Scientist: How does an antibody grip a site made mostly of loops, where hydrophobic side chains lie among both acids and arginines? That is the problem posed by this gamma-glutamylcyclotransferase family protein from the PVC group.

The target is: MTQRLFVYGTLKRGLSRHAALAGQRFLGPGRTQPHYRLYVVADFPGLVRVADGAGRSIRGEVWEVSEACLRRLDEIEGVADALFYRAPVELTPPFDDRPVLAYLYAAPVRRLREFPGDEWPYRSSHPAD

The starting Fv is: VH: EVQLVESGGGLVQPGGSLRLSCAASGFTLNFISIHWVRQAPGKGLEWVASIFVSKEVTSYADSVKGRFTISADTSKNTAYLQMNSLRAEDTAVYYCARDGNHRDSDGKLLLVTYMAYWGQGTLVTVSS VL: DIQMTQSPSSLSASVGDRVTITCRASQSIEIQLAWYQQKPGKAPKLLIYSADDLQSGVPSRFSGSRSGTDFTLTISSLQPEDFATYYCQQNYDTPYTFGQGTKVEIK

In silico complex, binder last:
């Protein structure tokens, strides 16, 4: 059994934790609906769902992953300790036709800065795609 | 009490290797960033590398990228800096430091991402 | 890379003096600035984080402030134990650069 996972941080291709997706299938670039904010936690981002009109559209990658991969990712993302939690994420086409999961940041954000770009780690927004 | 103790410094020839250790006590490494900061004799502070231990997210100064590797072993509560292809300009006192991340009385994780606690340093000398 | 420029490089002062040290970032770092104190032969000690938040156990004579990309560390009444070198550091983006330091000496 496989699931779709949206990754927006260090799990992306070419970034520091990408090896955790070894053997999984890349489906393509993806983008959230404008209901999210991206915070800088340390040298990695955290995605937070916010009220409509207060959020941004965040760019990332959509992967098809096994349940075994998800169990490993849950450990890496500190789900048992409420650093992140895994939940559905609202994406734009073409990845709006079935459920996609993401790791959302679970700890307080009050002392964190918002990431200034729409795609980690690039600090300026990309042109509209 | 939070304590960090560096070890593994010494004299090494150019091109050589050394592994520094940062033994932690009074806390666990989970949800903690460990940093290495160096100070050449008579000079200022220079950030070298960081790791957020639970996610194994690493970052490096350009001057050491490809030569140094930061890591952590949570079972030993110890962080490491593997230094390869050492050069004379790597001569410095190496400090390990941690952030101020902690859990409050309700168990919620609070992130204080500045270098709040420091070890005593270990000297690395790269000389022929 | 974000450059952190401290001024002055050194200063001489007497016990009881008000001392100010300035750190300028080469770009916006919002409030992502810390101040450290270092005495000879010792590790640095965190004084101020997030530009103006006092670290636990640090005397209230230390304070920080920000105006745009200019950050100031103030010691309201210099004490004998405050003669040290002071560094600012940004943690906005890697590399997490330090200023060159400011040595505070007895007059």
């Amino acid at each position: 059994m496989t699931q779709r996972l949206f990754v927006y941080g260090t799990l992306k291709r070419g970034l520091s934790r990408h090896a955790a997706l070894a053997g999984q299938r890349f489906l393509g670039p993806g983008r959230t609906q404008p209901h999210y904010r991206l915070y800088v936690v340390a040298d990695f981002p955290g995605l937070v769902r916010v009220a409509d009109g207060a959020g941004r559209s965040i760019r990332g990658e959509v992967w098809e992953v096994s349940e075994a991969c998800l169990r490993r990712l849950d450990e890496i993302e500190g789900v048992a300790d409420a650093l992140f939690y895994r939940a559905p994420v609202e994406l734009t086409p073409p990845f709006d036709d079935r459920p996609v999961l993401a790791y959302l940041y679970a700890a307080p954000v009050r002392r964190l800065r918002e990431f200034p770009g729409d795609e980690w780690p690039y600090r300026s927004s990309h042109p509209a795609d | 009490e939070v304590q960090l103790v560096e070890s593994g410094g010494g004299l090494v020839q150019p091109g050589g290797s050394l592994r520094l250790s940062c033994a932690a006590s009074g806390f666990t490494l989970n949800f903690i960033s460990i940093h290495w900061v160096r100070q050449a004799p008579g000079k200022g502070l220079e950030w070298v590398a960081s790791i957020f231990v639970s996610k194994e997210v690493t970052s490096y100064a350009d001057s050491v990228k490809g030569r140094f590797t930061i890591s952590a072993d949570t079972s030993k509560n110890t962080a490491y800096l593997q230094m390869n292809s050492l050069r004379a300009e790597d001569t410095a006192v190496y400090y390990c430091a941690r952030d101020g991340n902690h859990r409050d009385s309700d168990g919620k994780l609070l992130l204080v991402t500045y270098m709040a606690y420091w070890g005593q340093g270990t000297l690395v000398t790269v000389s022929s | 890379d974000i450059q952190m420029t401290q001024s002055p490089s050194s200063l001489s002062a007497s016990v009881g003096d008000r001392v100010t040290i300035t750190c300028r970032a080469s770009q916006s770092i919002e409030i992502q600035l810390a101040w450290y104190q270092q005495k000879p032969g010792k590790a640095p000690k965190l004084l101020i984080y997030s530009a103006d938040d006092l670290q636990s156990g640090v005397p209230s004579r230390f304070s920080g402030s920000r105006s745009g990309t200019d950050f100031t560390l103030t010691i309201s009444s210099l004490q004998p134990e405050d003669f040290a070198t002071y560094y600012c550091q940004q943690n906005y983006d890697t590399p997490y650069t330090f200023g060159q330091g400011t040595k505070v000496e007895i007059k």

Colleague: It has to cover the nonpolar patches while finding partners for the nearby charges. All structures and outcomes here are computed rather than measured, so real binding may differ. Numbering is sequential along each chain, and binder residues are marked VH or VL.

Scientist: VH F31 rests against target D81, and VL D93 forms a salt bridge with target R123. How would you categorise VH F31G with VL D93T?

Colleague: Affinity-reducing, by prediction, so the starting design stays as the incumbent, our best so far. The variant cannot be placed reliably on the target. Losing either the ring or the charge could be responsible.

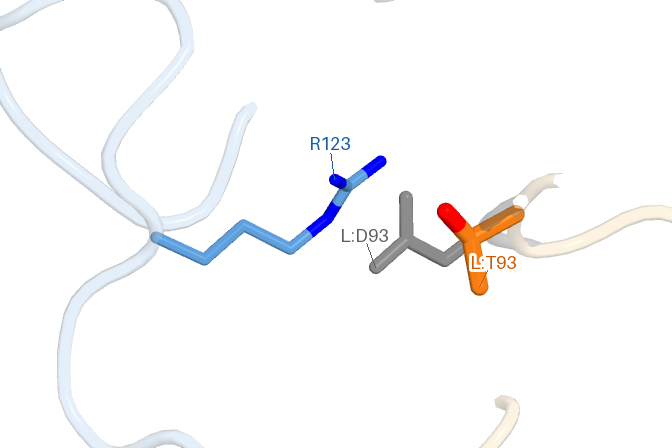
VL D93T near target R123, with the old side chain gray, the new one orange and target residues blue. In every panel, a dashed line is a polar contact in that particular model; the discussion ignores those that don't recur across predictions.

Scientist: VH L111 touches target Y105, and VL E30 touches target R113. Suppose VH L111M and VL E30A were present. Would you expect a poorer binder?

Colleague: Yes, a poorer one is predicted, and its contacts are uncertain. Methionine is more flexible than leucine, and alanine removes an acid beside an arginine. Either might matter.

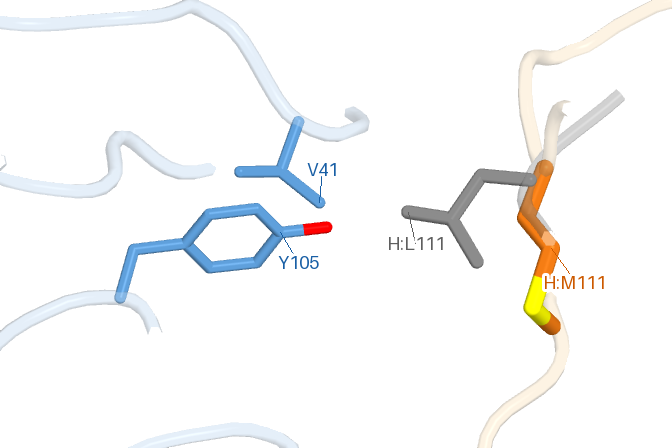
VH L111M, overlaid on the incumbent's pose, near target V41 and Y105.

Scientist: VH V57 sits against target T10, D43 and F44, and VH L110 against target P108. Does VH V57M/L110P improve complementarity?

Colleague: No, predicted binding worsens, with no dependable docking. Methionine may be too long for valine's space, or proline may distort CDR-H3.

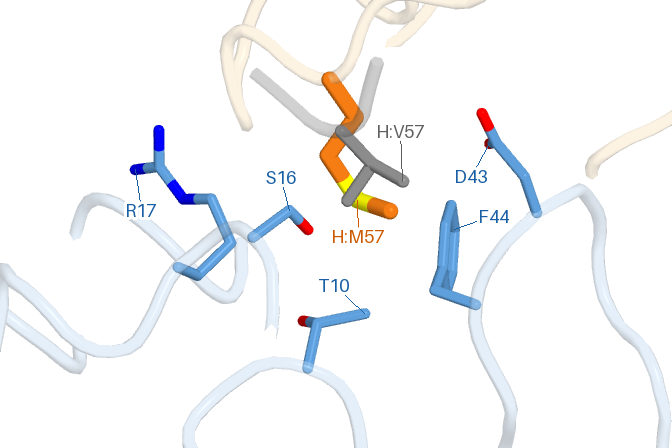
VH V57M near target T10, D43 and F44.

Scientist: VH K55 pairs with target E77, touches target F44, L83 and F84, and makes a backbone hydrogen bond to target R17. VH E56 forms a salt bridge with that arginine. Where does VH K55L/E56W fall?

Colleague: About affinity-neutral in the prediction, and the incumbent stays. Its placement is uncertain, so the contacts cannot explain why giving up those salt bridges is tolerated.

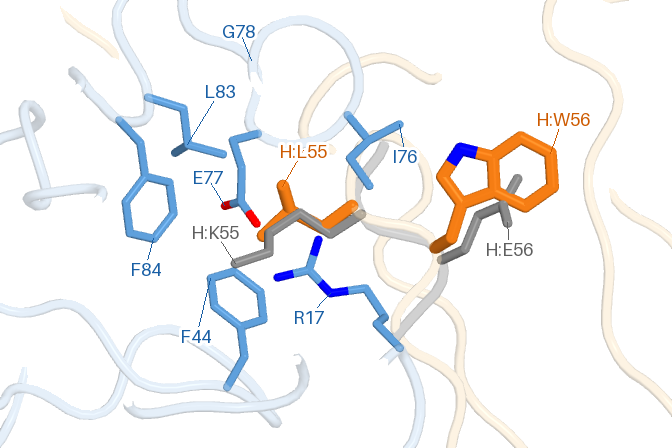
VH K55L/E56W near target R17, F44, E77 and L83.

Scientist: Suppose VH E56N/V57K replaced that partner of target R17 and the valine beside target T10, D43 and F44. Would predicted binding be poorer?

Colleague: Yes, it is expected to be poorer, and no clear arrangement emerges. Lysine might seem suited to target D43, but I suspect its charge is awkward beside the ring of target F44. The asparagine could also contribute.

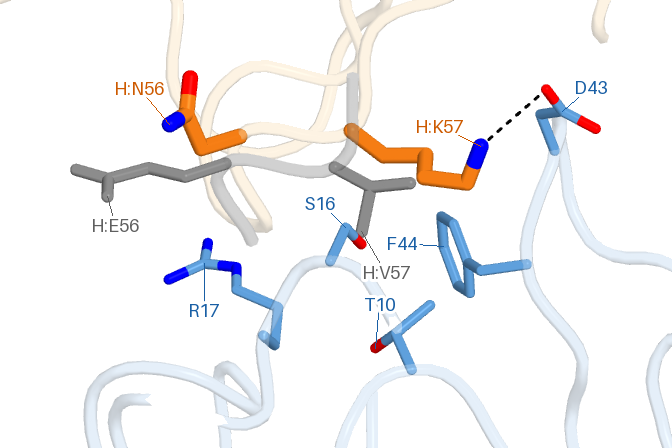
VH E56N/V57K near target R17, D43 and F44.

Scientist: VH F52, in CDR-H2, lies against target F44 and L83. Does VH F52M improve the fit?

Colleague: No, modelled binding worsens. The new contacts are unresolved, but this replacement comes alone, which suggests that a flat, rigid ring offers this patch something a flexible hydrophobic chain does not.

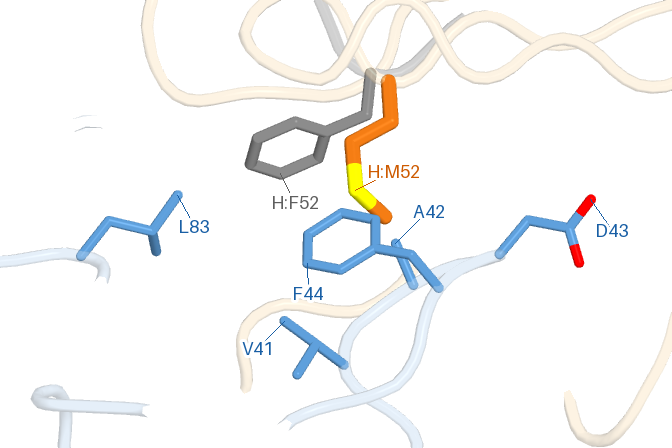
VH F52M, overlaid on the incumbent's pose, near target F44 and L83.

Scientist: VH K55 pairs with target E77, VH S59 grazes target D43, and VL Y92 holds target R113 through packing and a backbone hydrogen bond. How do you class VH K55G/S59D with VL Y92W?

Colleague: As predicted to reduce affinity, with no trustworthy geometry. Glycine gives up lysine's packing along with its charge, aspartate may repel target D43, and tryptophan adds bulk. Their effects cannot be separated.

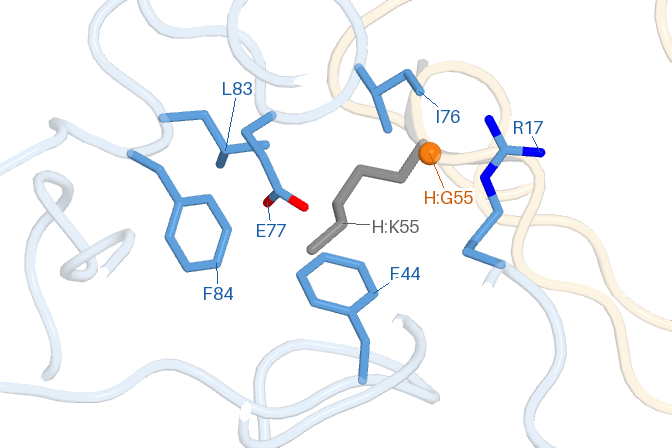
VH K55G, overlaid on the incumbent's pose, near target F44, E77 and F84.

Scientist: VH F31 meets target D81, framework residue VL Y49 brushes target R111, and VL Y92 meets target R113. With VH F31P and VL Y49N/Y92F, would you expect weaker binding?

Colleague: Yes, the prediction is weaker, and the binding mode is unclear. Phenylalanine removes only a hydroxyl, whereas the other replacements remove whole aromatic rings, but any of them could be at fault.

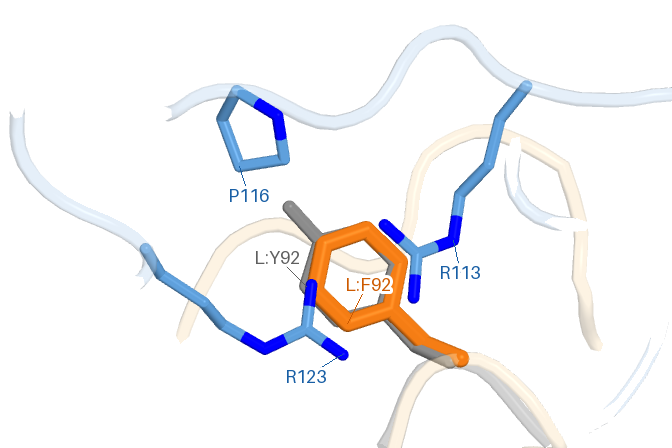
VL Y92F, overlaid on the incumbent's pose, near target R113, P116 and R123.

Scientist: Take VH F52 on target F44 and L83, VH S59 near target D43, and VL D93 paired with target R123. Does VH F52W/S59R with VL D93K improve complementarity?

Colleague: No, computed binding worsens, so the starting design remains the incumbent. Without a reliable structure, I can only infer that lysine repels target R123 or that the larger VH side chains crowd the interface.

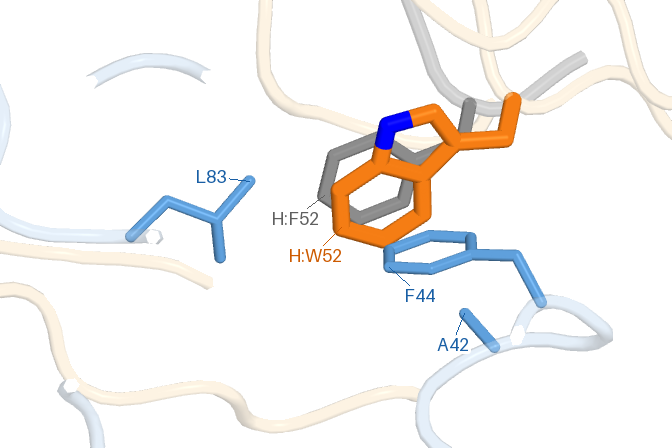
VH F52W near target A42, F44 and L83.

Scientist: VH K108, in CDR-H3, has no lasting contact with the target. How would you categorise VH K108M?

Colleague: Strongly affinity-enhancing, by prediction, and it becomes the incumbent. Methionine settles against target P108. Elsewhere, VH F31 gains target G78, VH F52 gains target A42, and VH S54 takes over the backbone hydrogen bond to target R17 from VH K55. An uncharged side chain probably approaches this nonpolar stretch more easily than lysine, which is costly to strip of water.

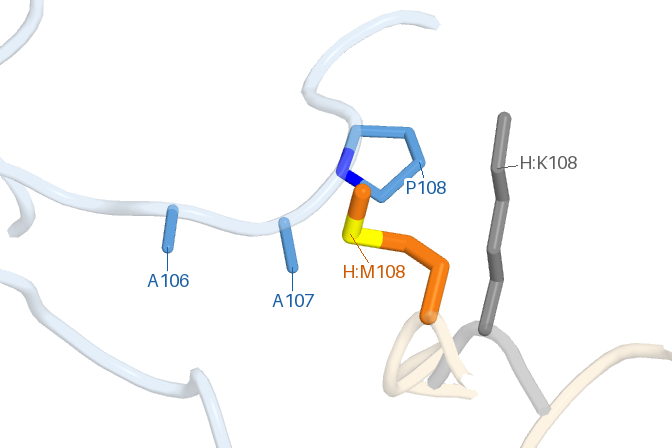
VH K108M near target A106, A107 and P108.

Scientist: VH M108 now touches target P108, VH E56 pairs with target R17, and VH L29 makes no persistent contact. Would VH L29I/E56L/M108N be a poorer binder in the prediction?

Colleague: No, a better one is expected, and all three replacements carry forward. VH N108 touches target A107 and P108, VH L56 lies along target R17 without a salt bridge, and VH S54 gains a hydrogen bond to the backbone of target I76. No single replacement earns the credit, though VH 108 may need neutrality more than hydrophobicity.

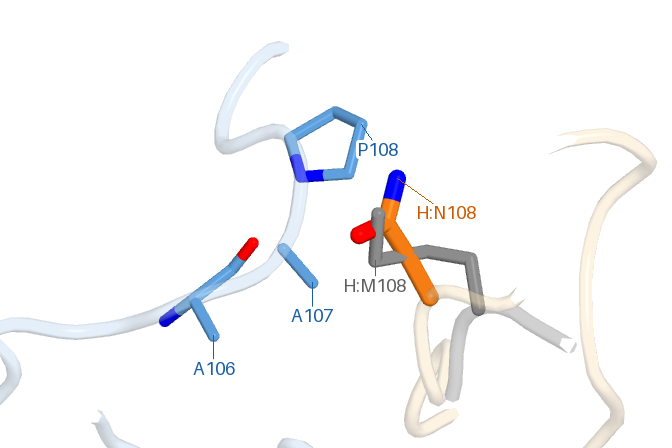
VH M108N near target A106, A107 and P108.

Scientist: In this incumbent, VH K55 touches target T10 and F44, makes a backbone hydrogen bond to target S16 and pairs with target E77. VH L109 covers target L83, and VL D53 pairs with target R111. Does VH K55L/L109D with VL D53K improve the fit?

Colleague: No, predicted binding worsens greatly, and the incumbent stands. No convincing complex emerges. Likely causes are an acid facing target L83 and a positive charge facing target R111. VH K55L also appears in the earlier neutral variant, so it is a less obvious suspect.

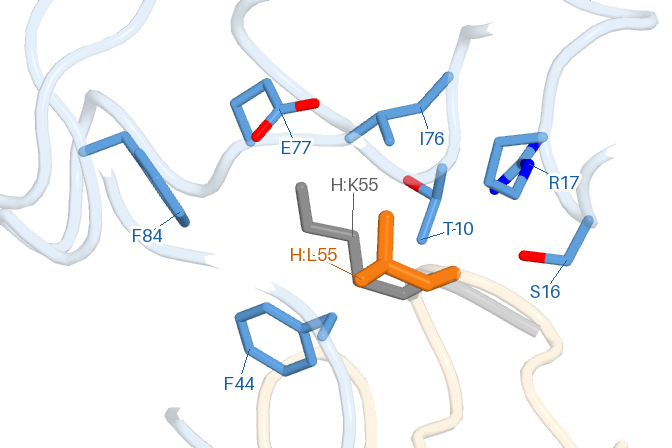
VH K55L, overlaid on the incumbent's pose, near target T10, S16, F44 and E77.

Scientist: VH D106 has no stable partner on the target, while VL Q32 now hydrogen-bonds to the backbone of target R111. Which category fits VH D106S with VL Q32H?

Colleague: Affinity-enhancing, as computed, making this the incumbent. Histidine lies against target L112 and R113, and VL D93 gains a salt bridge to target R113. The ring may help seat that arginine, although the serine could act indirectly through CDR-H3.

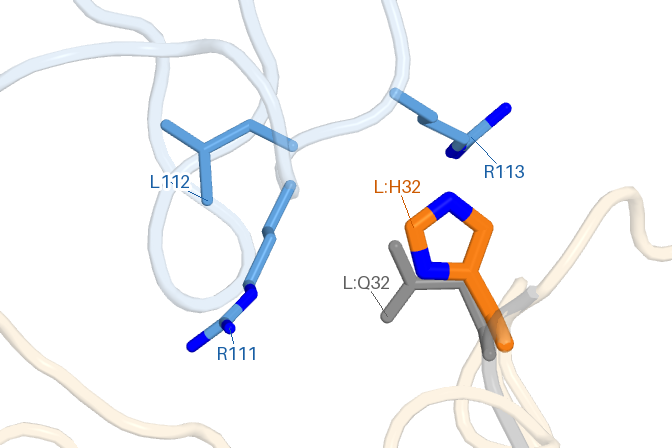
VL Q32H near target R111, L112 and R113.

Scientist: VH F31 touches target G78 and D81. VH N108 touches target A106 and A107, hydrogen-bonding to the former's backbone, and VH T113 skims target V41 and A42. Suppose VH F31N/N108K/T113L were present. Would predicted binding suffer?

Colleague: Yes, it is modelled as poorer, so these are dropped. VH N31 hydrogen-bonds to target D81 and touches target L83, while VH L113, V57 and L111 pick up target V41, F44 and Y105 respectively. However, VH K108 loses its hold, and VH L109 loses its backbone hydrogen bond with target A82. That fits lysine being unsuitable at VH 108, though the other replacements may share the blame.

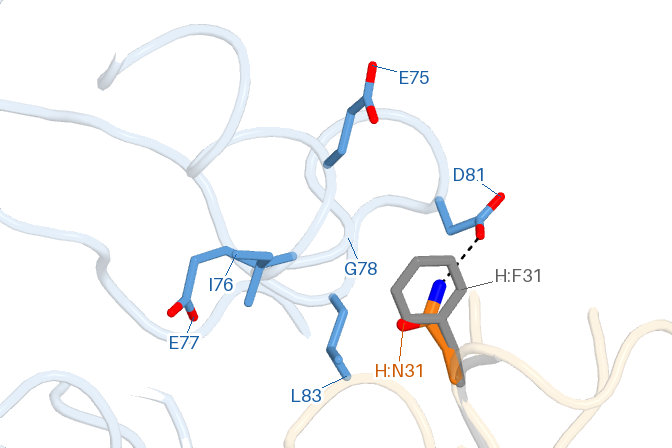
VH F31N near target G78, D81 and L83.

Scientist: With VH F31 on target G78 and D81, and VH L111 now on target L83, does VH F31Q/L111M improve complementarity?

Colleague: No, predicted binding worsens, and the incumbent stays. Glutamine only grazes the target around G78 and D81, while methionine touches target V41 and L83. VH R103 loses its packing and salt bridge with target D81, and VH N108 its hydrogen bond to target A106. The original side chains may brace these neighbouring contacts.

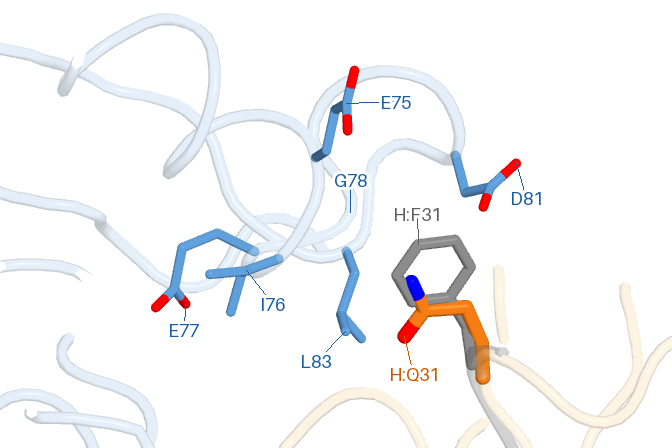
VH F31Q near target E75, I76, G78, D81 and L83.

Scientist: Which design comes out best overall?

Colleague: The one carrying VH L29I/E56L/D106S/K108N and VL Q32H. It is predicted to bind far better than the start, with a confidently modelled interface.

Its sequence is: VH: EVQLVESGGGLVQPGGSLRLSCAASGFTINFISIHWVRQAPGKGLEWVASIFVSKLVTSYADSVKGRFTISADTSKNTAYLQMNSLRAEDTAVYYCARDGNHRDSSGNLLLVTYMAYWGQGTLVTVSS VL: DIQMTQSPSSLSASVGDRVTITCRASQSIEIHLAWYQQKPGKAPKLLIYSADDLQSGVPSRFSGSRSGTDFTLTISSLQPEDFATYYCQQNYDTPYTFGQGTKVEIK

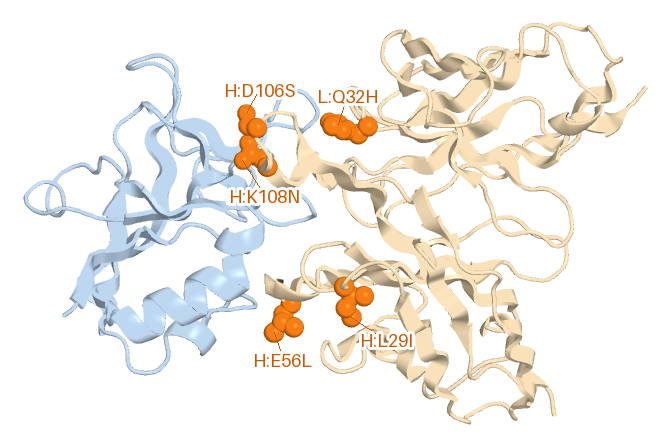
The whole final complex, with the target pale blue, the binder pale orange and side chains that differ from the start as orange spheres.

Scientist: So what does this target want from a binder?

Colleague: The predictions favor a hydrophobic centre, with phenylalanine at VH 52 on target A42, F44 and L83, and leucines at VH 109 and 111 on target L83. They also favor an uncharged residue, methionine or asparagine, at VH 108 beside target A106 to P108. Only VH 52 and 108 are tested alone, so the remaining advice is more tentative.

Around that centre, the favored design matches charges: VH K55 with target E77, VH R103 with target D81, VL D53 with target R111, and VL D93 with target R113 and R123. Rings at VH 31, VL 32 and VL 92 supply packing, VH S54 supplies hydrogen bonds, and target R17 accepts leucine at VH 56.

The predictions argue against lysine at VH 108, removing the aromatic rings at VH 31 or 52, longer side chains at VH 57, an acid at VH 109, and positive charges facing the target's arginines.